Designing an antibody Fv against a CSD domain-containing protein

The surface covered by the binder lay across several strands of the target, the adjoining loops and a little helix, and it mixed aromatic side chains with polar and charged ones. The target was a CSD (cold-shock domain) domain-containing protein, of which the sequence used may be a single domain.

Target: MADREVGTVKWFNDAKGYGFIQRDSGPDVFVHYRAIRGEGHRSLVEGQKVEFSVIQGQKGLQAEDVAKV

Starting Fv: VH: EVQLEESGPELVRPGTSVKISCKASGYTFTGYSMGWVKQRPGHGFEWIGDILPKYGVITNNEKFRGKAILTADTSSSTAYMQLSSLTSEDSAVYFCARDPIELGAFNYWGQGTSVTVSS VL: DIVLTQAAFSNPVTLGASASISCRSSKSYEDSKGKSDVYWYLQKPGQSPQLLIYQVSKLDSGAPDRFSGSGSGTDFTLRISRVEAEDVGVYYCAQQSNRTLTFGGGTKLEIK

Predicted complex (target, then binder):
């Protein structure tokens, strides 16, 4: 199981389905809507607290299994 | 300033594939999304899909799933679109266009690549 | 999916007059923040499209300030004050919805 972090959504472009999560420390983490837990139109809003895992994507850090908290 | 230079015109046979390039300059390639748009007379513009080059993340128009494959090479600041199983319906002008992540709009366009599929 | 409908030709206008171009969406779409993502593009003869308006009413920095956008729900309008000869071309609306971008059929600006 990957370690879980809590962060704050820095911004999320709902039309495109991606954005960034601000961490307590370290670089911002990319989030794609497919990584958001749930069904249907998955989206986040600026300032939303989220719990997530960080993985090393091909070109940088990405969030996985993102849950609203 | 910002320039998107697409590869030259293509004359190809049905059933083959073609790969169009879009070389970007004048901005940080990995800071923007790259979209692809098809234009045919009588059919207007059709959005094919977008790629985020930094992450390799692709958003496709369902109509073009399986037809168009989007890729990007960050070392050469070049986006690519490969069209497969070509038919006469694929004859069109294809544009690449830069989409600022925050704006969500195509604010710079390539010059267009003409693809002609003839038997 | 959304269908955007535009008349193929504008009402003819004289140089220096105002023109309006309409775009009708087959259904209303707003993002999670309640905003519509509607854009206007101009394609001049022999050229690539250029962005004029984004997010219904925001003017692109490269567009002349005589262009303005308005609308809500399913009805959107591009307005051109003081039409110039170089404004000739085809105007396309576009709308982003459900992570899909759709274009209207285009409206050719007609000068009498």
């Amino acid at each position: 199981m990957a370690d879980r972090e809590v962060g704050t959504v820095k911004w999320f472009n709902d039309a495109k389905g991606y954005g960034f999560i601000q961490r307590d420390s370290g670089p911002d983490v990319f989030v794609h809507y497919r990584a958001i837990r749930g069904e249907g139109h998955r989206s986040l809003v600026e300032g939303q607290k989220v719990e997530f895992s960080v993985i090393q994507g091909q070109k940088g850090l990405q969030a996985e299994d993102v849950a609203k908290v | 300033e910002v320039q998107l230079e697409e590869s030259g015109p293509e004359l190809v046979r049905p059933g083959t594939s073609v790969k169009i390039s879009c070389k970007a300059s004048g901005y940080t390639f990995t800071g923007y999304s790259m979209g692809w748009v098809k234009q045919r007379p009588g059919h207007g513009f059709e959005w094919i899909g977008d790629i985020l080059p930094k992450y390799g993340v692709i958003t496709n128009n369902e109509k073009f799933r399986g037809k168009a494959i989007l890729t990007a090479d960050t070392s050469s600041s070049t986006a690519y679109m490969q069209l497969s199983s070509l038919t006469s319906e694929d004859s069109a002008v294809y544009f690449c266009a830069r989409d600022p992540i925050e704006l969500g709009a195509f604010n710079y366009w390539g010059q267009g690549t003409s693809v002609t599929v003839s038997s | 999916d959304i269908v955007l409908t535009q008349a193929a030709f504008s009402n003819p206008v004289t140089l220096g007059a105002s023109a309006s171009i309409s775009c009708r969406s087959s259904k209303s779409y707003e993002d999670s923040k309640g905003k519509s993502d509607v854009y206007w593009y101009l394609q001049k003869p022999g050229q690539s499209p250029q962005l004029l308006i984004y997010q219904v009413s925001k003017l692109d920095s490269g567009a002349p300030d005589r262009f303005s956008g308005s609308g809500s729900g399913t009805d959107f309008t591009l307005r051109i004050s003081r039409v110039e000869a170089e404004d000739v071309g085809v105007y396309y609306c576009a709308q982003q919805s459900n992570r899909t971008l759709t274009f209207g059929g285009g409206t050719k600006l007609e000068i009498k």

All structures and binding effects here were computed, not measured. Binder residues carry H: for the heavy chain or L: for the light chain, and unprefixed residues belong to the target. Numbering runs sequentially along each chain, not by an antibody scheme. Each variant was built on and compared with the template, the best design up to that point. The first template was the starting Fv, which the model could not place reliably on the target.

1. Swapping in H:D99L/H:I101F was predicted to leave the Fv a weaker binder. Both changes fell in CDR-H3, where one replaced a negative charge with a hydrocarbon side chain and the other introduced an aromatic ring. Neither template nor variant had a dependable pose, so no contact could explain the decline. The starting Fv remained the template.

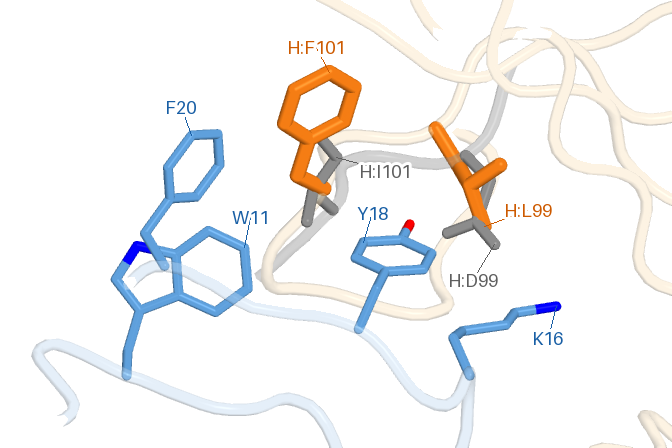
H:I101F and H:D99L near W11, K16, Y18 and F20, with old side chains in gray, new ones in orange and target residues in blue. Only one of the repeated predictions is pictured each time, with dashes for its possible hydrogen bonds; the discussion ignores those that don't recur across predictions.

2. All told, the H:Y55F/L:E30V/L:V38L/L:Q96E variant was expected to bind about as well as the template. It removed a hydroxyl from CDR-H2, made CDR-L1 more hydrophobic and added an acid to CDR-L3. Its placement stayed uncertain, so the tie said little about what these positions preferred. The changes were dropped.

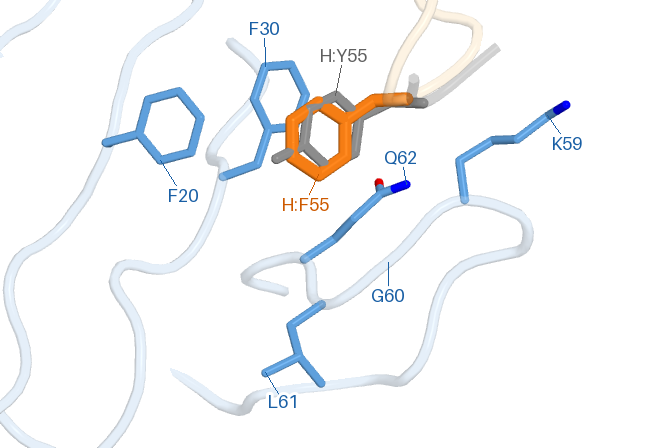
H:Y55F with the target's F20, F30, K59 and Q62.

3. The prediction for H:E102K/L:K33N/L:D37N/L:Q96D was improved binding. A well-defined pose appeared where there had been none. In CDR-H3, H:K102 lay against W11, a pairing that suits lysine because its long methylene chain can rest on an aromatic ring. In CDR-L1, L:N33 made a hydrogen bond to the backbone of F12, while L:N37 only grazed A15. L:D96 in CDR-L3 packed against A15. Any of the changes could have contributed, and all four passed into the new template.

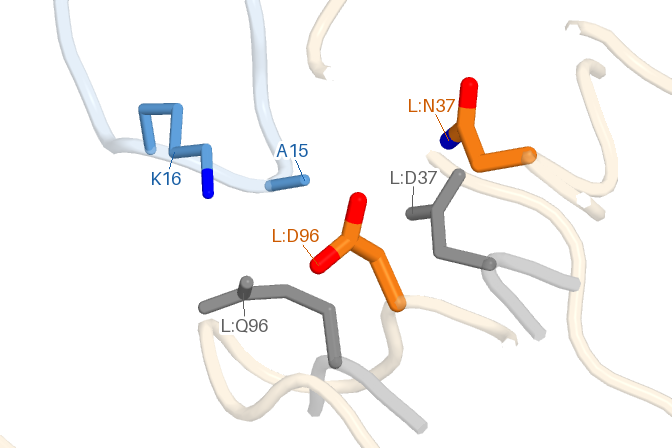
L:Q96D and L:D37N beside A15 and K16.

4. In summary, L:S32N was a neutral change in the model. The CDR-L1 serine had hydrogen-bonded to S43 and to the backbone of L44. Asparagine gave up those bonds but touched V45, and it retained both the packing against D14 and the bond from its own backbone to that residue. Elsewhere, L:R99 lost contact with K16. The serine's bonds to S43 and L44 thus seemed dispensable, or were offset by the new packing. The template kept serine.

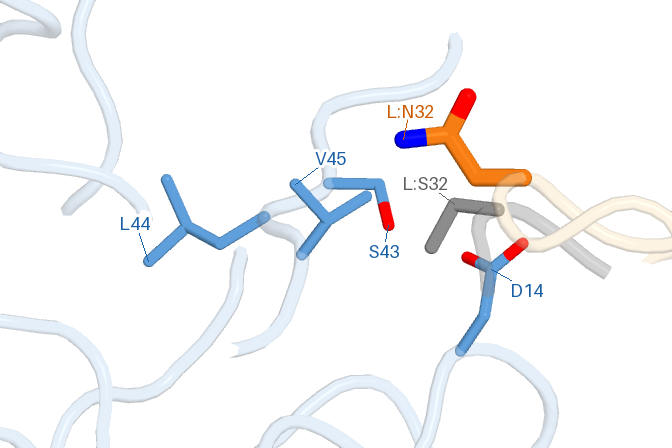
L:S32N among D14, S43, L44 and V45.

5. Adding H:I101L/L:Y29L was predicted to make binding weaker. Leucine at H:101 reproduced the contacts of isoleucine, lying against W11 and Y18 with its backbone bonded to N13. L:Y29 had only brushed D14, and its replacement made no lasting contact. Nearby, however, L:D31 and L:S32 both lost their packing against D14, and L:S32 lost its backbone hydrogen bond as well. The tyrosine may have helped to position CDR-L1, although the two changes were not tested separately. Neither was kept.

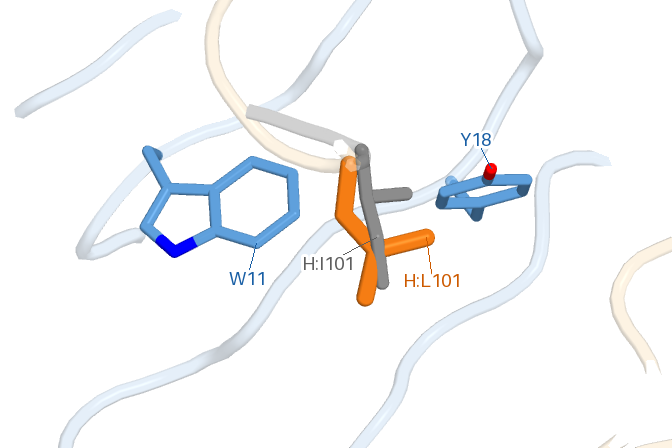
H:I101L next to W11 and Y18.

6. The H:S33W mutant looked like a large step backward in the prediction. The CDR-H1 serine had sat just within reach of Y18, and with tryptophan there the Fv no longer had a reliable pose. The likely reason was a lack of room for the bulky indole. A residue that makes little contact does not necessarily mark a space waiting to be filled. Serine stayed.

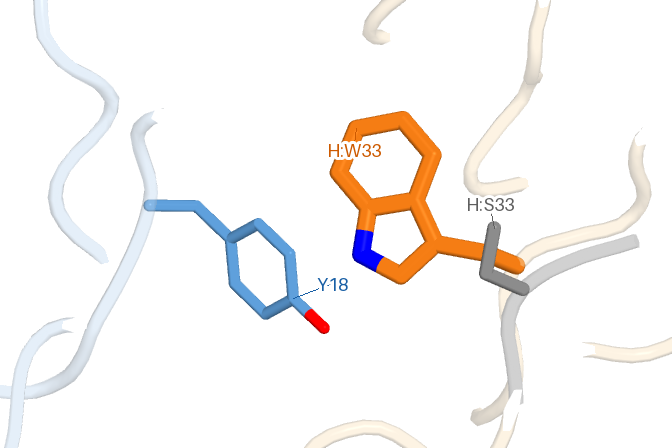
H:S33W alongside Y18.

7. Introducing H:K54D/H:V57N/H:T59Q/L:N33W gave a much weaker predicted binder. In the template's CDR-H2, H:V57 had nestled against Y18, F30 and H32, whereas H:K54 and H:T59 had only skimmed K59 and K16, respectively. L:N33 had supplied the bond to the F12 backbone. The variant could not be placed with any certainty. Putting a polar amide among aromatic rings was one plausible cause and replacing a small hydrogen-bonding residue with tryptophan was another. The whole set was discarded.

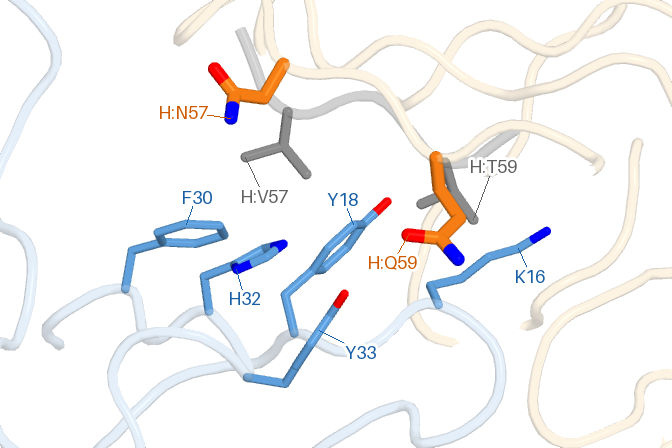
H:V57N and H:T59Q near K16, Y18, F30 and H32, with the variant superimposed on the template's pose.

8. On balance, the H:L103E variant was computed to bind more strongly. Leucine and glutamate at this CDR-H3 position both made only glancing contact with N13, so the contacts did not account for the gain. Glutamate may simply have suited a position at the rim of the interface, if that position faced water. This variant became the template.

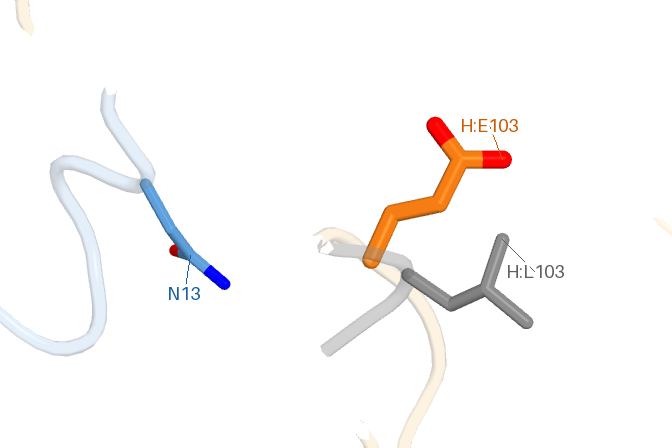
H:L103E near N13.

9. For H:G56D/H:D99L/H:I101Q/L:N98S, the model returned impaired binding. H:D99 had formed a salt bridge with K16, which leucine could only lean against. Glutamine at H:101 kept W11 and the backbone bond to N13 but lost Y18, and serine at L:98 lost the asparagine's hydrogen bond to H41. There were gains too: H:D56 formed a salt bridge with K59, L:D96 formed one with K16, H:S33 bonded to Y18 and H:Y55 reached K59. These apparently failed to make up for the losses, a reminder that new salt bridges need not mean a better design. The template was unchanged.

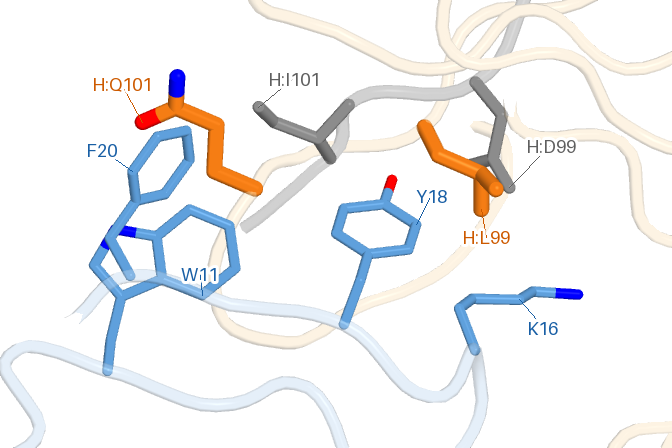
H:I101Q and H:D99L with W11, K16, Y18 and F20.

10. The computed verdict on H:K102P/H:E103S/L:Y29F/L:R99Y was a severe setback. L:R99 in CDR-L3 had formed a salt bridge with D14, bonded to the backbones of D14 and R42, and packed along A15, K16, G17, Y33 and H41. Tyrosine has neither its charge nor its array of hydrogen-bond donors. H:K102 had rested on W11 with its backbone bonded to N13, and proline lacks a backbone NH and restricts loop shape. H:E103 and L:Y29 had been marginal contacts. The variant had no dependable pose, and no single change could be blamed. None was carried forward.

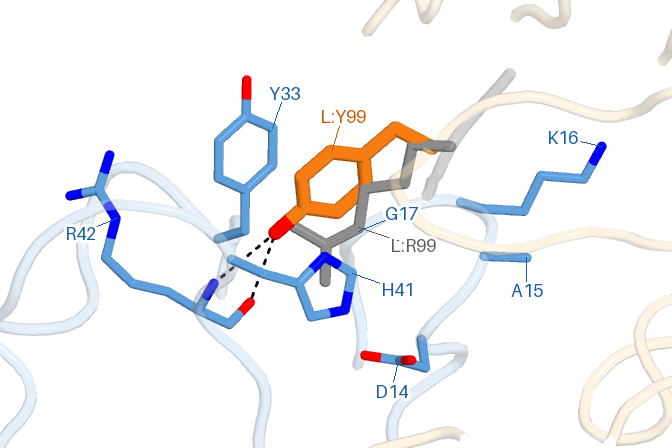
L:R99Y amid D14, A15, K16, G17, Y33, H41 and R42.

11. With H:S33A/H:F106M added, binding was expected to be tighter. Alanine at H:33 lightly touched K16 as well as Y18, and H:Y55 gained packing against K59. Neither phenylalanine nor methionine at H:106 in CDR-H3 made steady contact with the target, so any effect there was presumably indirect. Together with the tryptophan result, this suggested that H:33 needed a small side chain, although alanine could not be credited alone. Both changes entered the template.

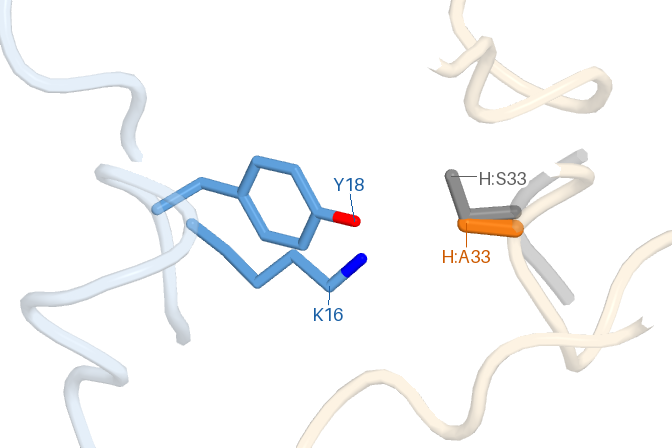
H:S33A beside K16 and Y18.

12. The H:L52D/H:K54R/H:D99N/L:Y29E mutant came out as a major step backward in the model. H:L52 in CDR-H2 had packed against Y18 and F30, and aspartate offered only a hydrogen bond to Y18. Neutral asparagine at H:99 reduced the K16 salt bridge to a faint contact. The changes at H:54 and L:29 removed slight contacts with K59 and H41, respectively. H:Y55 also came away from K59 and Q62, and H:V57 from H32. Looser CDR-H2 packing and the missing charge pair probably both mattered, and the variant was set aside.

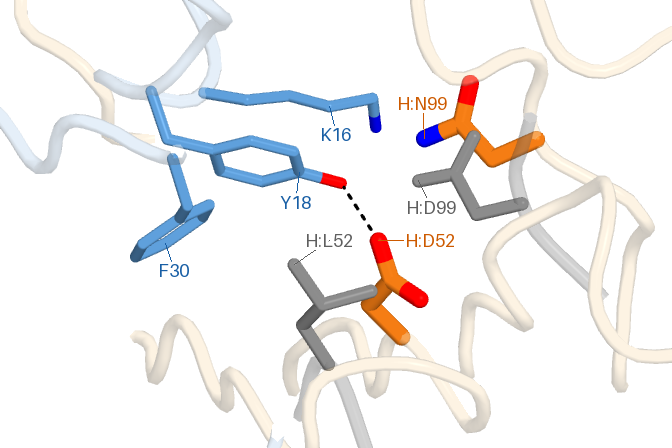
H:L52D and H:D99N with K16, Y18 and F30.

13. Swapping in H:L52I/H:K54W/L:D31H/L:R99F was predicted to leave a far weaker binder. Isoleucine at H:52 kept Y18 but lost F30. Tryptophan at H:54 packed against K59 and bonded to its backbone, while H:Y55 lost that residue. Histidine at L:31 removed a negative charge close to D14 and touched both D14 and A15. Phenylalanine at L:99 still lay against K16, G17 and Y33 and made a main-chain bond with A15, but the arginine's links to D14 and R42 were gone. That loss may have outweighed the attractive features. The template stood.

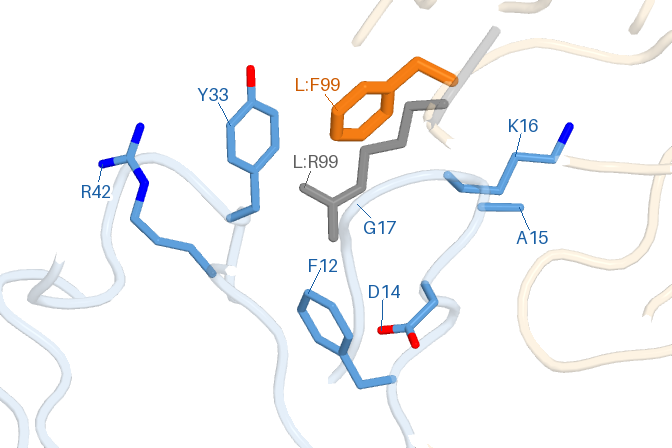
L:R99F with D14, A15, K16, G17, Y33 and R42.

14. Overall, the H:L52N/H:I101L/H:K102R/L:Y29E variant bound much more weakly in the calculation. Both CDR-H3 replacements preserved the earlier contacts, and H:D99 gained packing against K16. Asparagine at H:52 packed against and bonded to Y18 but, like aspartate and isoleucine, missed F30. H:Y55 lost Q62, and L:E29 again failed to engage the target. The recurring loss of F30 suggested that leucine's shape mattered, though H:52 was never changed alone. These changes were not kept.

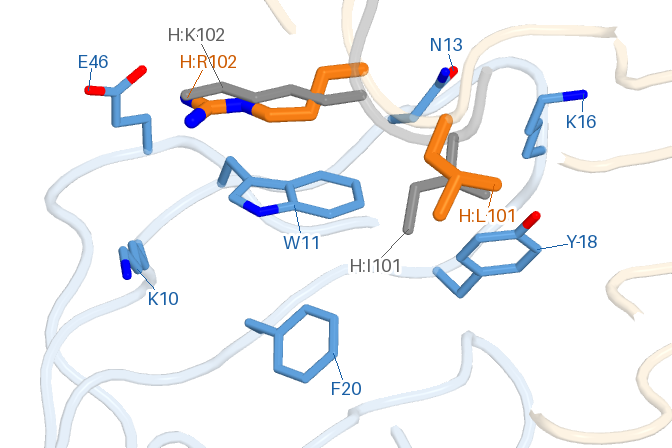
H:I101L and H:K102R near W11, N13 and Y18.

15. The prediction for L:R99F by itself was greatly impaired binding. The ring packed against K16, G17, Y33 and H41, much as arginine had, and the main chain bonded to A15. Missing were the salt bridge to D14 and the hydrogen bonds to the D14 and R42 backbones. Because this change stood alone, it indicated that packing could not substitute for the guanidinium group's polar interactions. Arginine was retained.

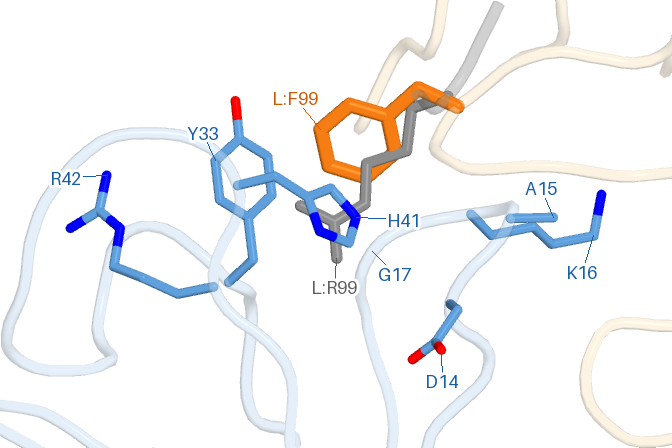
L:R99F surrounded by D14, A15, K16, G17, Y33, H41 and R42.

The best design overall was variant 11, which carried H:S33A/H:E102K/H:L103E/H:F106M/L:K33N/L:D37N/L:Q96D. Its predicted binding was far better than that of the starting Fv, and its modelled interface was well defined.

Final Fv: VH: EVQLEESGPELVRPGTSVKISCKASGYTFTGYAMGWVKQRPGHGFEWIGDILPKYGVITNNEKFRGKAILTADTSSSTAYMQLSSLTSEDSAVYFCARDPIKEGAMNYWGQGTSVTVSS VL: DIVLTQAAFSNPVTLGASASISCRSSKSYEDSNGKSNVYWYLQKPGQSPQLLIYQVSKLDSGAPDRFSGSGSGTDFTLRISRVEAEDVGVYYCAQDSNRTLTFGGGTKLEIK

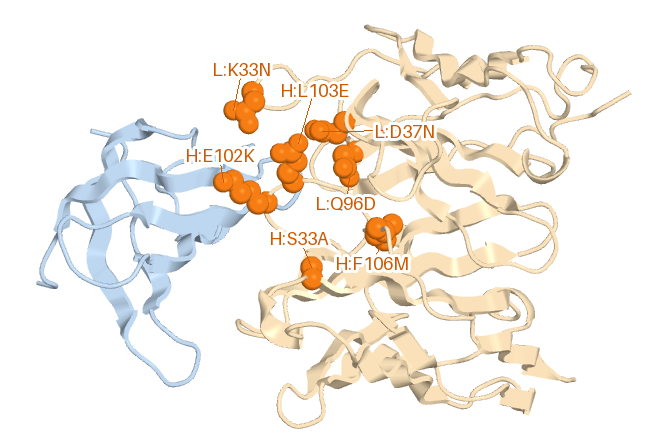
The final complex, with the target in pale blue, the binder in pale orange and side chains that differ from the start as orange spheres.

The predictions favored a binder that met the target's charged loop with complementary charges. The clearest requirement was arginine at L:99, pairing with D14 and bonding to the D14 and R42 backbones. Aspartates at H:50 and H:99 paired with K16, while L:S32 bonded to D14 and L:N98 to H41.

Over the aromatic strands, the predictions favored close nonpolar packing: H:L52 and H:V57 on Y18 and F30, H:Y55 on F20 and F30, and H:I101 and the long side chain of H:K102 on W11. The backbones of the last two also bonded to N13. A small residue suited H:33, and glutamate was preferred to leucine at H:103.

The changes most clearly to be avoided were a bulky side chain at H:33 and an aromatic ring in place of L:R99. Removing the charge at H:99, replacing L:Y29 or H:L52, and putting polar residues at H:57 or H:101 also appeared unfavorable, but that evidence came only from variants with several changes.